Biochemist: The target is a DUF2922 domain-containing protein from Bacillaceae: MAKVLELQFLNNAGKTTTVSIDEPNEPINASAVKNAMETIIASTVFQTYDGPVASIKGARLVDRTVTSYELV

The starting binder is a nanobody, numbered sequentially rather than by an antibody scheme: EVQLVESGGGVVQPGRSLRLSCAASGFNFEFYIMSWVRQAPGKGLEWIGDILLFGLTSYNPSLKSLVTISRDDSTNTLYLQMNSLRAEDTAIYYCAKDKSFVGYSYDLWGKGTLVTVSS

Backbone model:
């Protein structure tokens, strides 16, 4: 199923903001992810309602499995 | 001024390859997620893929085998390589800049470049 790369940031207020990247090309290079997130923080281009993101919380690849039941 | 300008479109025969370019100016190109999106005649917008900093990419699963997105931050240029083109790939191709990394929140679009795949 569809995978999502979630880049999780914290602002100075401690609130989490997540950038979700659908269908990331694999394999995912963890160093590239860290470098990208640090660069985004340093640039201050990622603005949230509560100000720019300030630190990395984490990153994860989410792989959901959905089982649908036919309700007849 | 801040702008995106696509180029490289035109008429191409089925089965051929084509590389589109998107020249960016007026902003720090390297800090943003950049995307390619297309619109076939009479259809809605179809996401092709994204490229992030440090070579991170994502692609529409239906197009993943046919396309490659790259960027050259030294020339502020975004590229879309398309292979094995088909008539259904006929569309206007746009590059777009993500406003806030919230996915599909594009605040800058190019005018588009028309690709016609025709025998």

Where do they meet?

Structural biologist: The binder's CDR2 lies against a target helix, around A32 to T39, and hydrogen-bonds to the stretch from D22 to N25. CDR1 reaches target T39, S43 and V45, while F101 of CDR3 sits among target V19, I40, V45 and F46. All structures and outcomes here are computed predictions, untested by experiment.

Biochemist: What does F to Y at binder position 101 do?

Structural biologist: It is predicted to weaken binding greatly. Phenylalanine rests in a hydrophobic patch, and with tyrosine the binder cannot be placed reliably. The contacts do not reveal why a hydroxyl matters so much here. The start remains the working design.

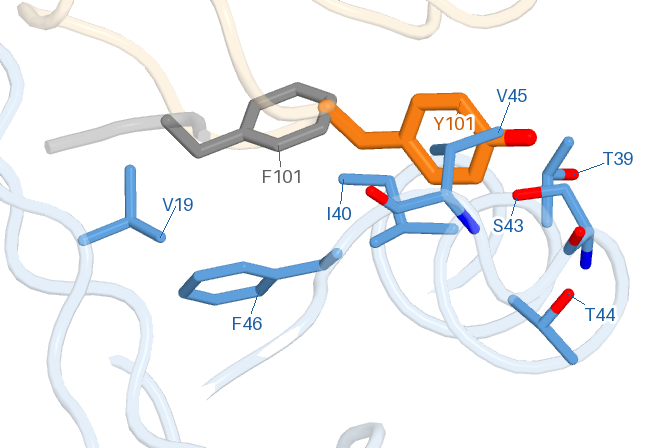
F to Y at 101, overlaid on the earlier pose near target V19, I40, V45 and F46, with the old side chain gray, the new orange and the target blue. These views use one predicted model apiece and draw its polar contacts as dashes; the text counts only contacts that most of the models share.

Biochemist: And S to K at position 58, in CDR2?

Structural biologist: Predicted binding is much weaker. Serine hydrogen-bonds to the backbone of target D22, whereas lysine, perhaps too long for the space, leaves the complex uncertain. Serine stays.

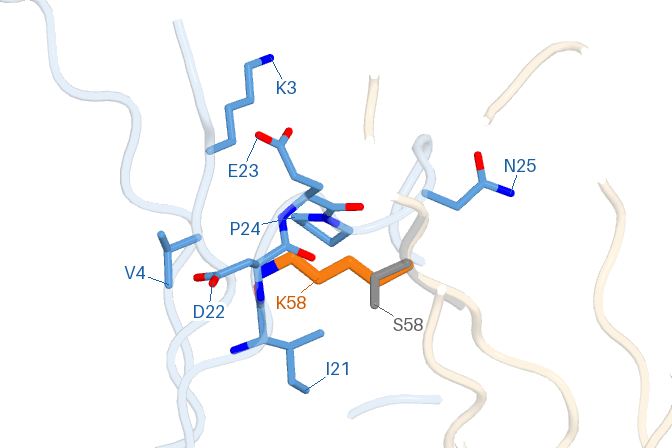
S to K at 58, overlaid on the earlier pose near target I21 to N25.

Biochemist: Next door, Y to S at position 59?

Structural biologist: That is predicted to be beneficial. The backbone hydrogen bond with target E23 persists, and where tyrosine leaned on target N25, serine hydrogen-bonds to it. Binder framework residue K64 also gains a bond to the E23 backbone. A small polar group seems to suit this loop, and S59 enters the working design.

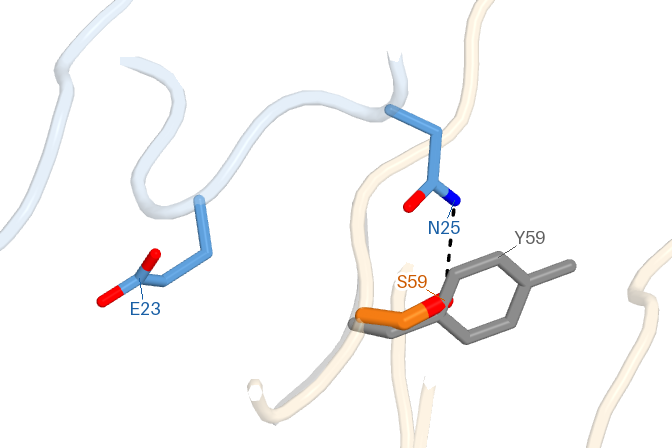
Y to S at 59, beside target E23 and N25.

Biochemist: What about S to L at position 59?

Structural biologist: It is expected to hurt badly. Leucine's side chain cannot replace the hydrogen bond to target N25, which may be why no dependable arrangement emerges. S59 is kept.

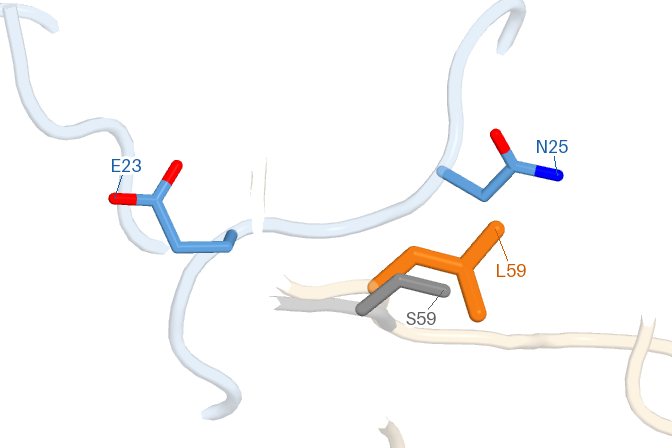
S to L at 59, beside target E23 and N25.

Biochemist: How does S to F at position 58 fare?

Structural biologist: This variant is a far poorer predicted binder and is dropped. S58 now only skims target I21 to N25, yet a ring in its place leaves the binding mode unresolved. Light contact need not mean spare room.

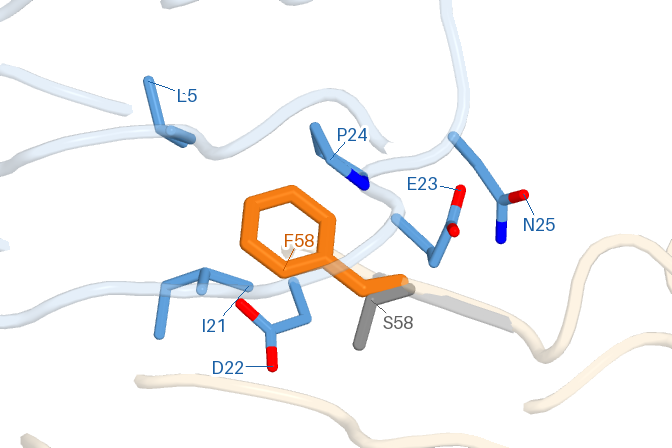
S to F at 58, overlaid on the earlier pose near target I21 to N25.

Biochemist: And S to Y at position 58?

Structural biologist: It is predicted to be strongly deleterious, again without a reliable placement. Lysine, phenylalanine and tyrosine are all much larger than serine, suggesting crowding against the target. Serine remains.

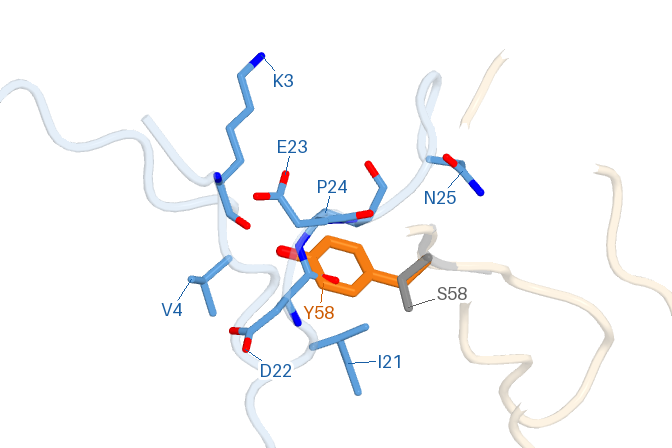
S to Y at 58, overlaid on the earlier pose near target I21 to N25.

Biochemist: Elsewhere in CDR2, F to T at position 54?

Structural biologist: Predicted binding is far weaker, so F54 stays. Its ring covers A32, N35 and A36 on the target helix. Threonine probably offers too little nonpolar surface, and the binder's position becomes uncertain.

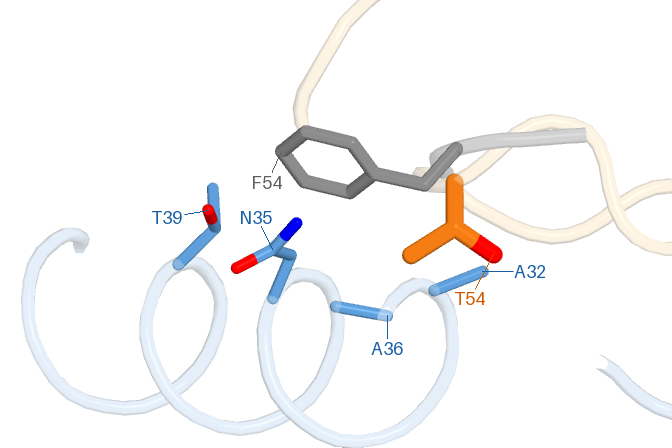
F to T at 54, overlaid on the earlier pose near target A32, N35 and A36.

Biochemist: What does F to Y at position 101 do in the current working design?

Structural biologist: Here it is predicted to strengthen binding, and it is carried forward. Tyrosine meets the same target V19, I40, V45 and F46, so the contacts do not explain the gain. Only S59 distinguishes this from the earlier tyrosine variant, so a change's predicted effect can depend on its background.

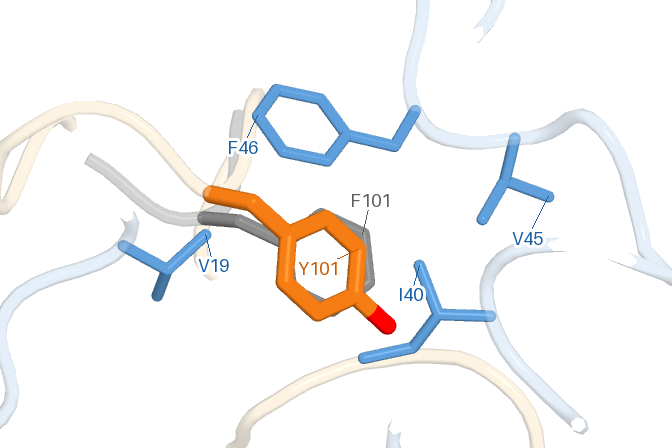
F to Y at 101, among target V19, I40, V45 and F46.

Biochemist: Take L to K at position 56 with S to I at position 100.

Structural biologist: Together they are expected to hurt severely, and neither is kept. L56 lies against target A32 and V33, while S100 in CDR3 grazes target F46. The variant has no trustworthy placement. A charge on that nonpolar helix surface could be responsible, but neither change is isolated.

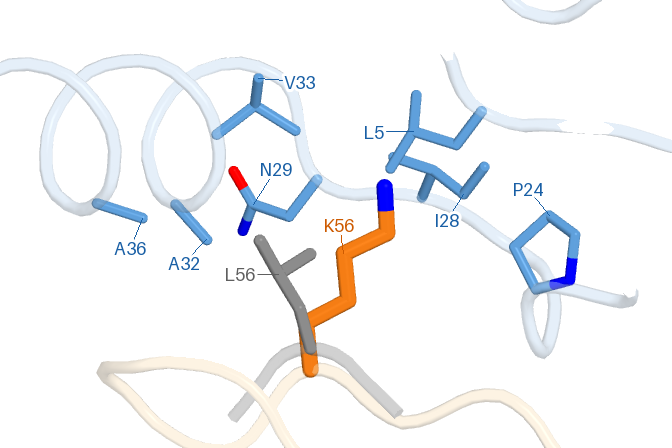
L to K at 56, overlaid on the earlier pose near target A32 and V33.

Biochemist: How about F to I at position 54?

Structural biologist: It gives a poorer predicted binder. Isoleucine makes no consistent target contact, and although binder L53 picks up target N35, F31 loses target T39 and L56 loses target A32. Hydrophobicity alone seems insufficient without the ring's reach, so F54 is retained.

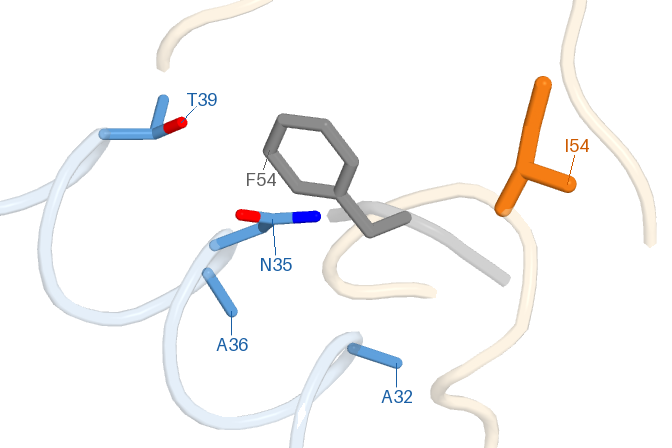
F to I at 54, facing target A32, N35 and A36.

Biochemist: And L to P at position 53?

Structural biologist: Predicted binding is stronger, and proline joins the working design. It touches target A36 and T39 as leucine does, while binder F54 loses A36. The contacts offer no clear explanation, though proline may stiffen CDR2 in a suitable shape.

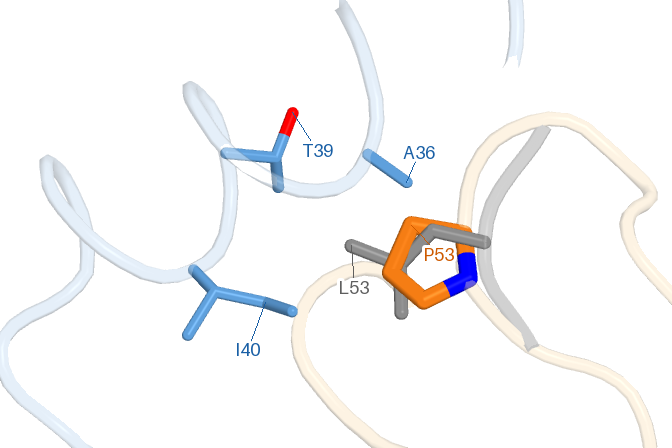
L to P at 53, against target A36 and T39.

Biochemist: In CDR1, I to Y at position 33?

Structural biologist: That is predicted to be deleterious and is set aside. Isoleucine just brushes target I21. Tyrosine finds no lasting partner, and binder F31 loses target T39, so the added bulk appears to buy nothing.

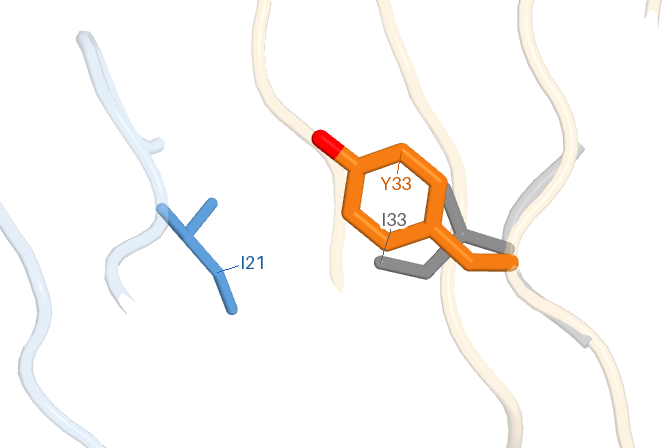
I to Y at 33, near target I21.

Biochemist: What of I to L at position 33 with Y to R at position 104?

Structural biologist: The pair is expected to help, and both are adopted. Position 33 still brushes target I21, while 104 in CDR3 shifts its faint contacts from target S20 and D22 to S20 and I21. Binder F31 loses target T39. Arginine might complement the nearby acidic D22, but no salt bridge appears, and neither change can take the credit alone.

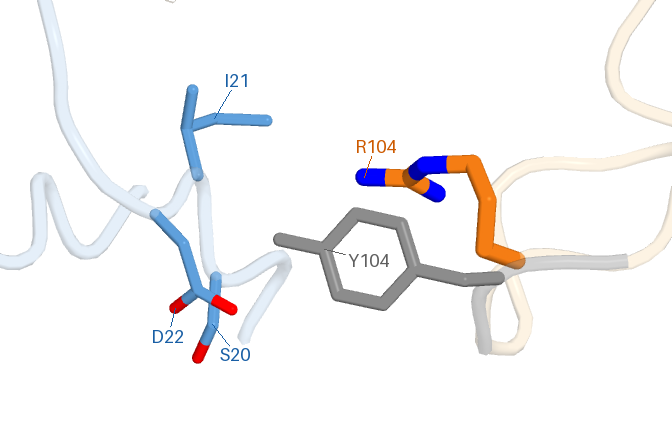
Y to R at 104, near target S20, I21 and D22.

Biochemist: Consider F to Q at position 31 with L to M at position 56.

Structural biologist: They are predicted to be about neutral. Glutamine keeps target S43 but loses V45, methionine trades target A32 and V33 for L5, I21 and P24, and binder L52 gains target A36. Gains and losses may cancel. The working design is unchanged.

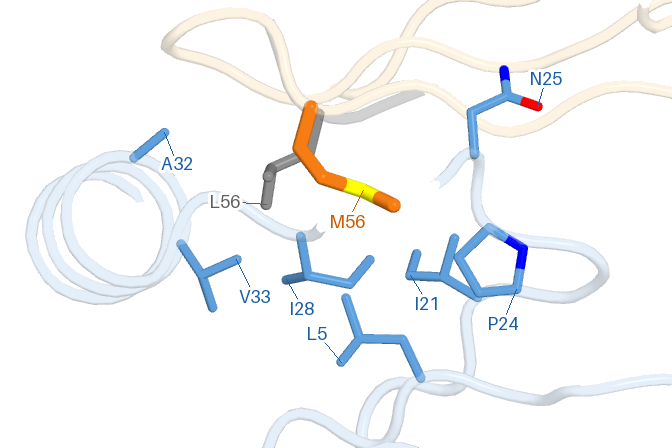
L to M at 56, among target L5, I21, P24, A32 and V33.

Biochemist: Back in CDR2, L to H at position 52?

Structural biologist: It is predicted to weaken binding. Both residues contact target I21, and binder F54 and L56 even gain target A36. Polar histidine is plausibly a poorer partner for isoleucine, and leucine stays.

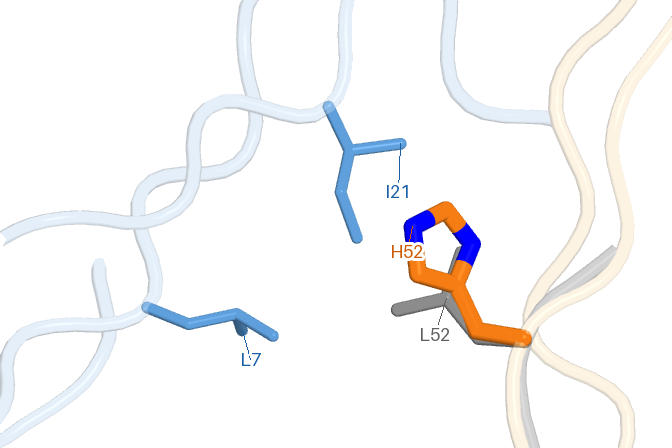
L to H at 52, near target L7 and I21.

Biochemist: And F to L at position 31 with Y to F at position 101?

Structural biologist: This is a poorer predicted binder, so neither is taken up. Leucine holds target S43 but loses V45, while position 101 keeps its partners. The outcome fits tyrosine's earlier advantage alongside S59, but either change could contribute.

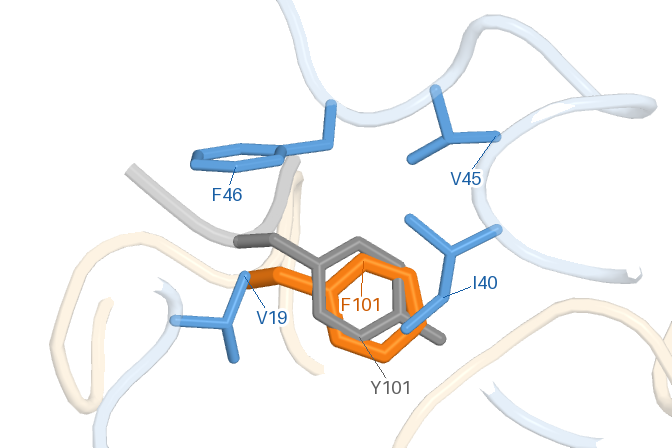
Y to F at 101, among target V19, I40, V45 and F46.

Biochemist: What happens with L to W at position 52?

Structural biologist: Predicted binding is much weaker. Tryptophan reaches target V19 as well as I21, and binder F31 and F54 gain target T39 and A36, respectively. However, binder F54 and L56 both lose target A32, and V102 loses target F46. The large ring seems to displace its neighbours, so L52 remains.

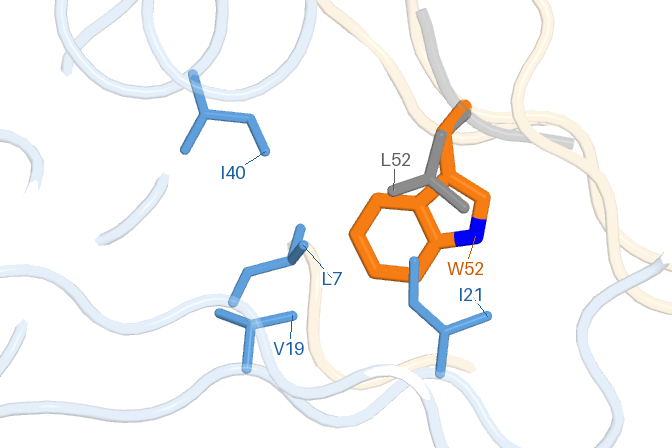
L to W at 52, near target L7, V19, I21 and I40.

Biochemist: How does F to T at position 31 fare with L to R at position 56?

Structural biologist: The combination is predicted to be highly deleterious, and the working design keeps F31 and L56. Phenylalanine rests on target S43 and V45, and leucine on target A32 and V33, but with both replaced it is unclear where the binder sits. Like lysine, arginine may be a poor match for that nonpolar helix surface, though the lost ring at 31 could also matter.

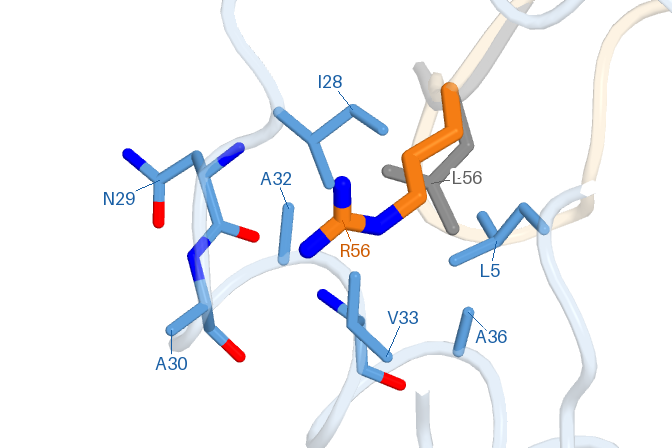
L to R at 56, overlaid on the earlier pose near target A32, V33 and A36.

Biochemist: In CDR3, V to A at position 102?

Structural biologist: Predicted binding is essentially unchanged. Alanine still meets target F46, suggesting that valine's extra bulk adds little. The working design keeps valine.

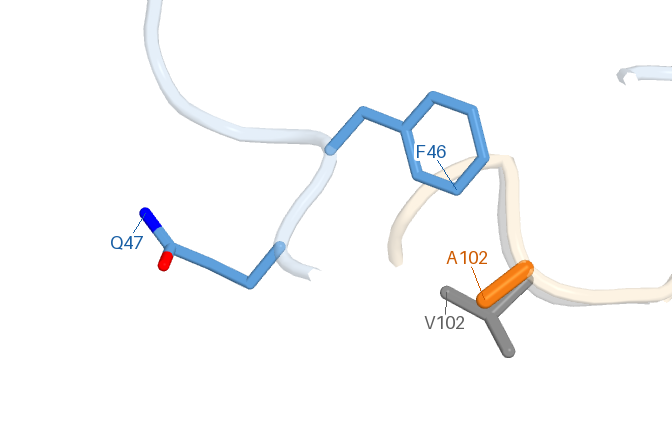
V to A at 102, beside target F46 and Q47.

Biochemist: Which design comes out best overall?

Structural biologist: The one carrying L33, P53, S59, Y101 and R104, a far better predicted binder than the start: EVQLVESGGGVVQPGRSLRLSCAASGFNFEFYLMSWVRQAPGKGLEWIGDILPFGLTSSNPSLKSLVTISRDDSTNTLYLQMNSLRAEDTAIYYCAKDKSYVGRSYDLWGKGTLVTVSS

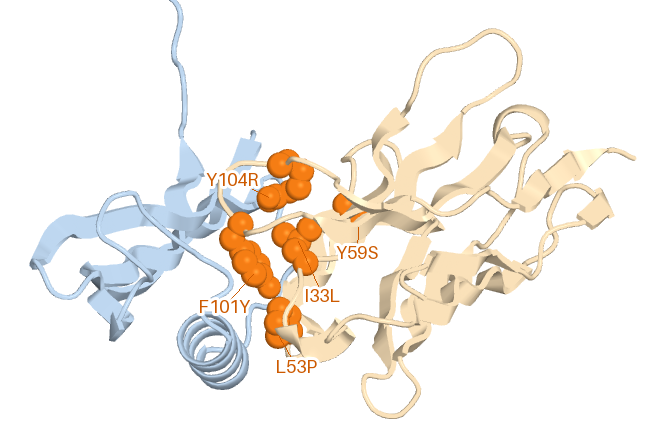
The final complex, with the target pale blue, the binder pale orange and side chains that differ from the start as orange spheres.

Biochemist: So what does this target want from a binder?

Structural biologist: The predictions favor nonpolar contacts beside a hydrogen-bonded edge. Binder position 101 presents an aromatic ring to target V19, I40, V45 and F46, preferably tyrosine once S59 is present, with binder F31, Y32, S100 and V102 around that patch. In CDR2, they favor a medium-sized aliphatic residue at 52 against target I21, then proline at 53, phenylalanine at 54 and a nonpolar residue at 56 along the helix. Binder T57, S59 and K64 supply hydrogen bonds to the target loop bearing E23 and N25, while framework W47 and P61 rest against E23.

They disfavor bulk at 58, leucine at 59, histidine or tryptophan at 52, tyrosine at 33 and losing the ring at 54. Positive charge at 56 also looks unfavorable, though that evidence comes only from paired changes.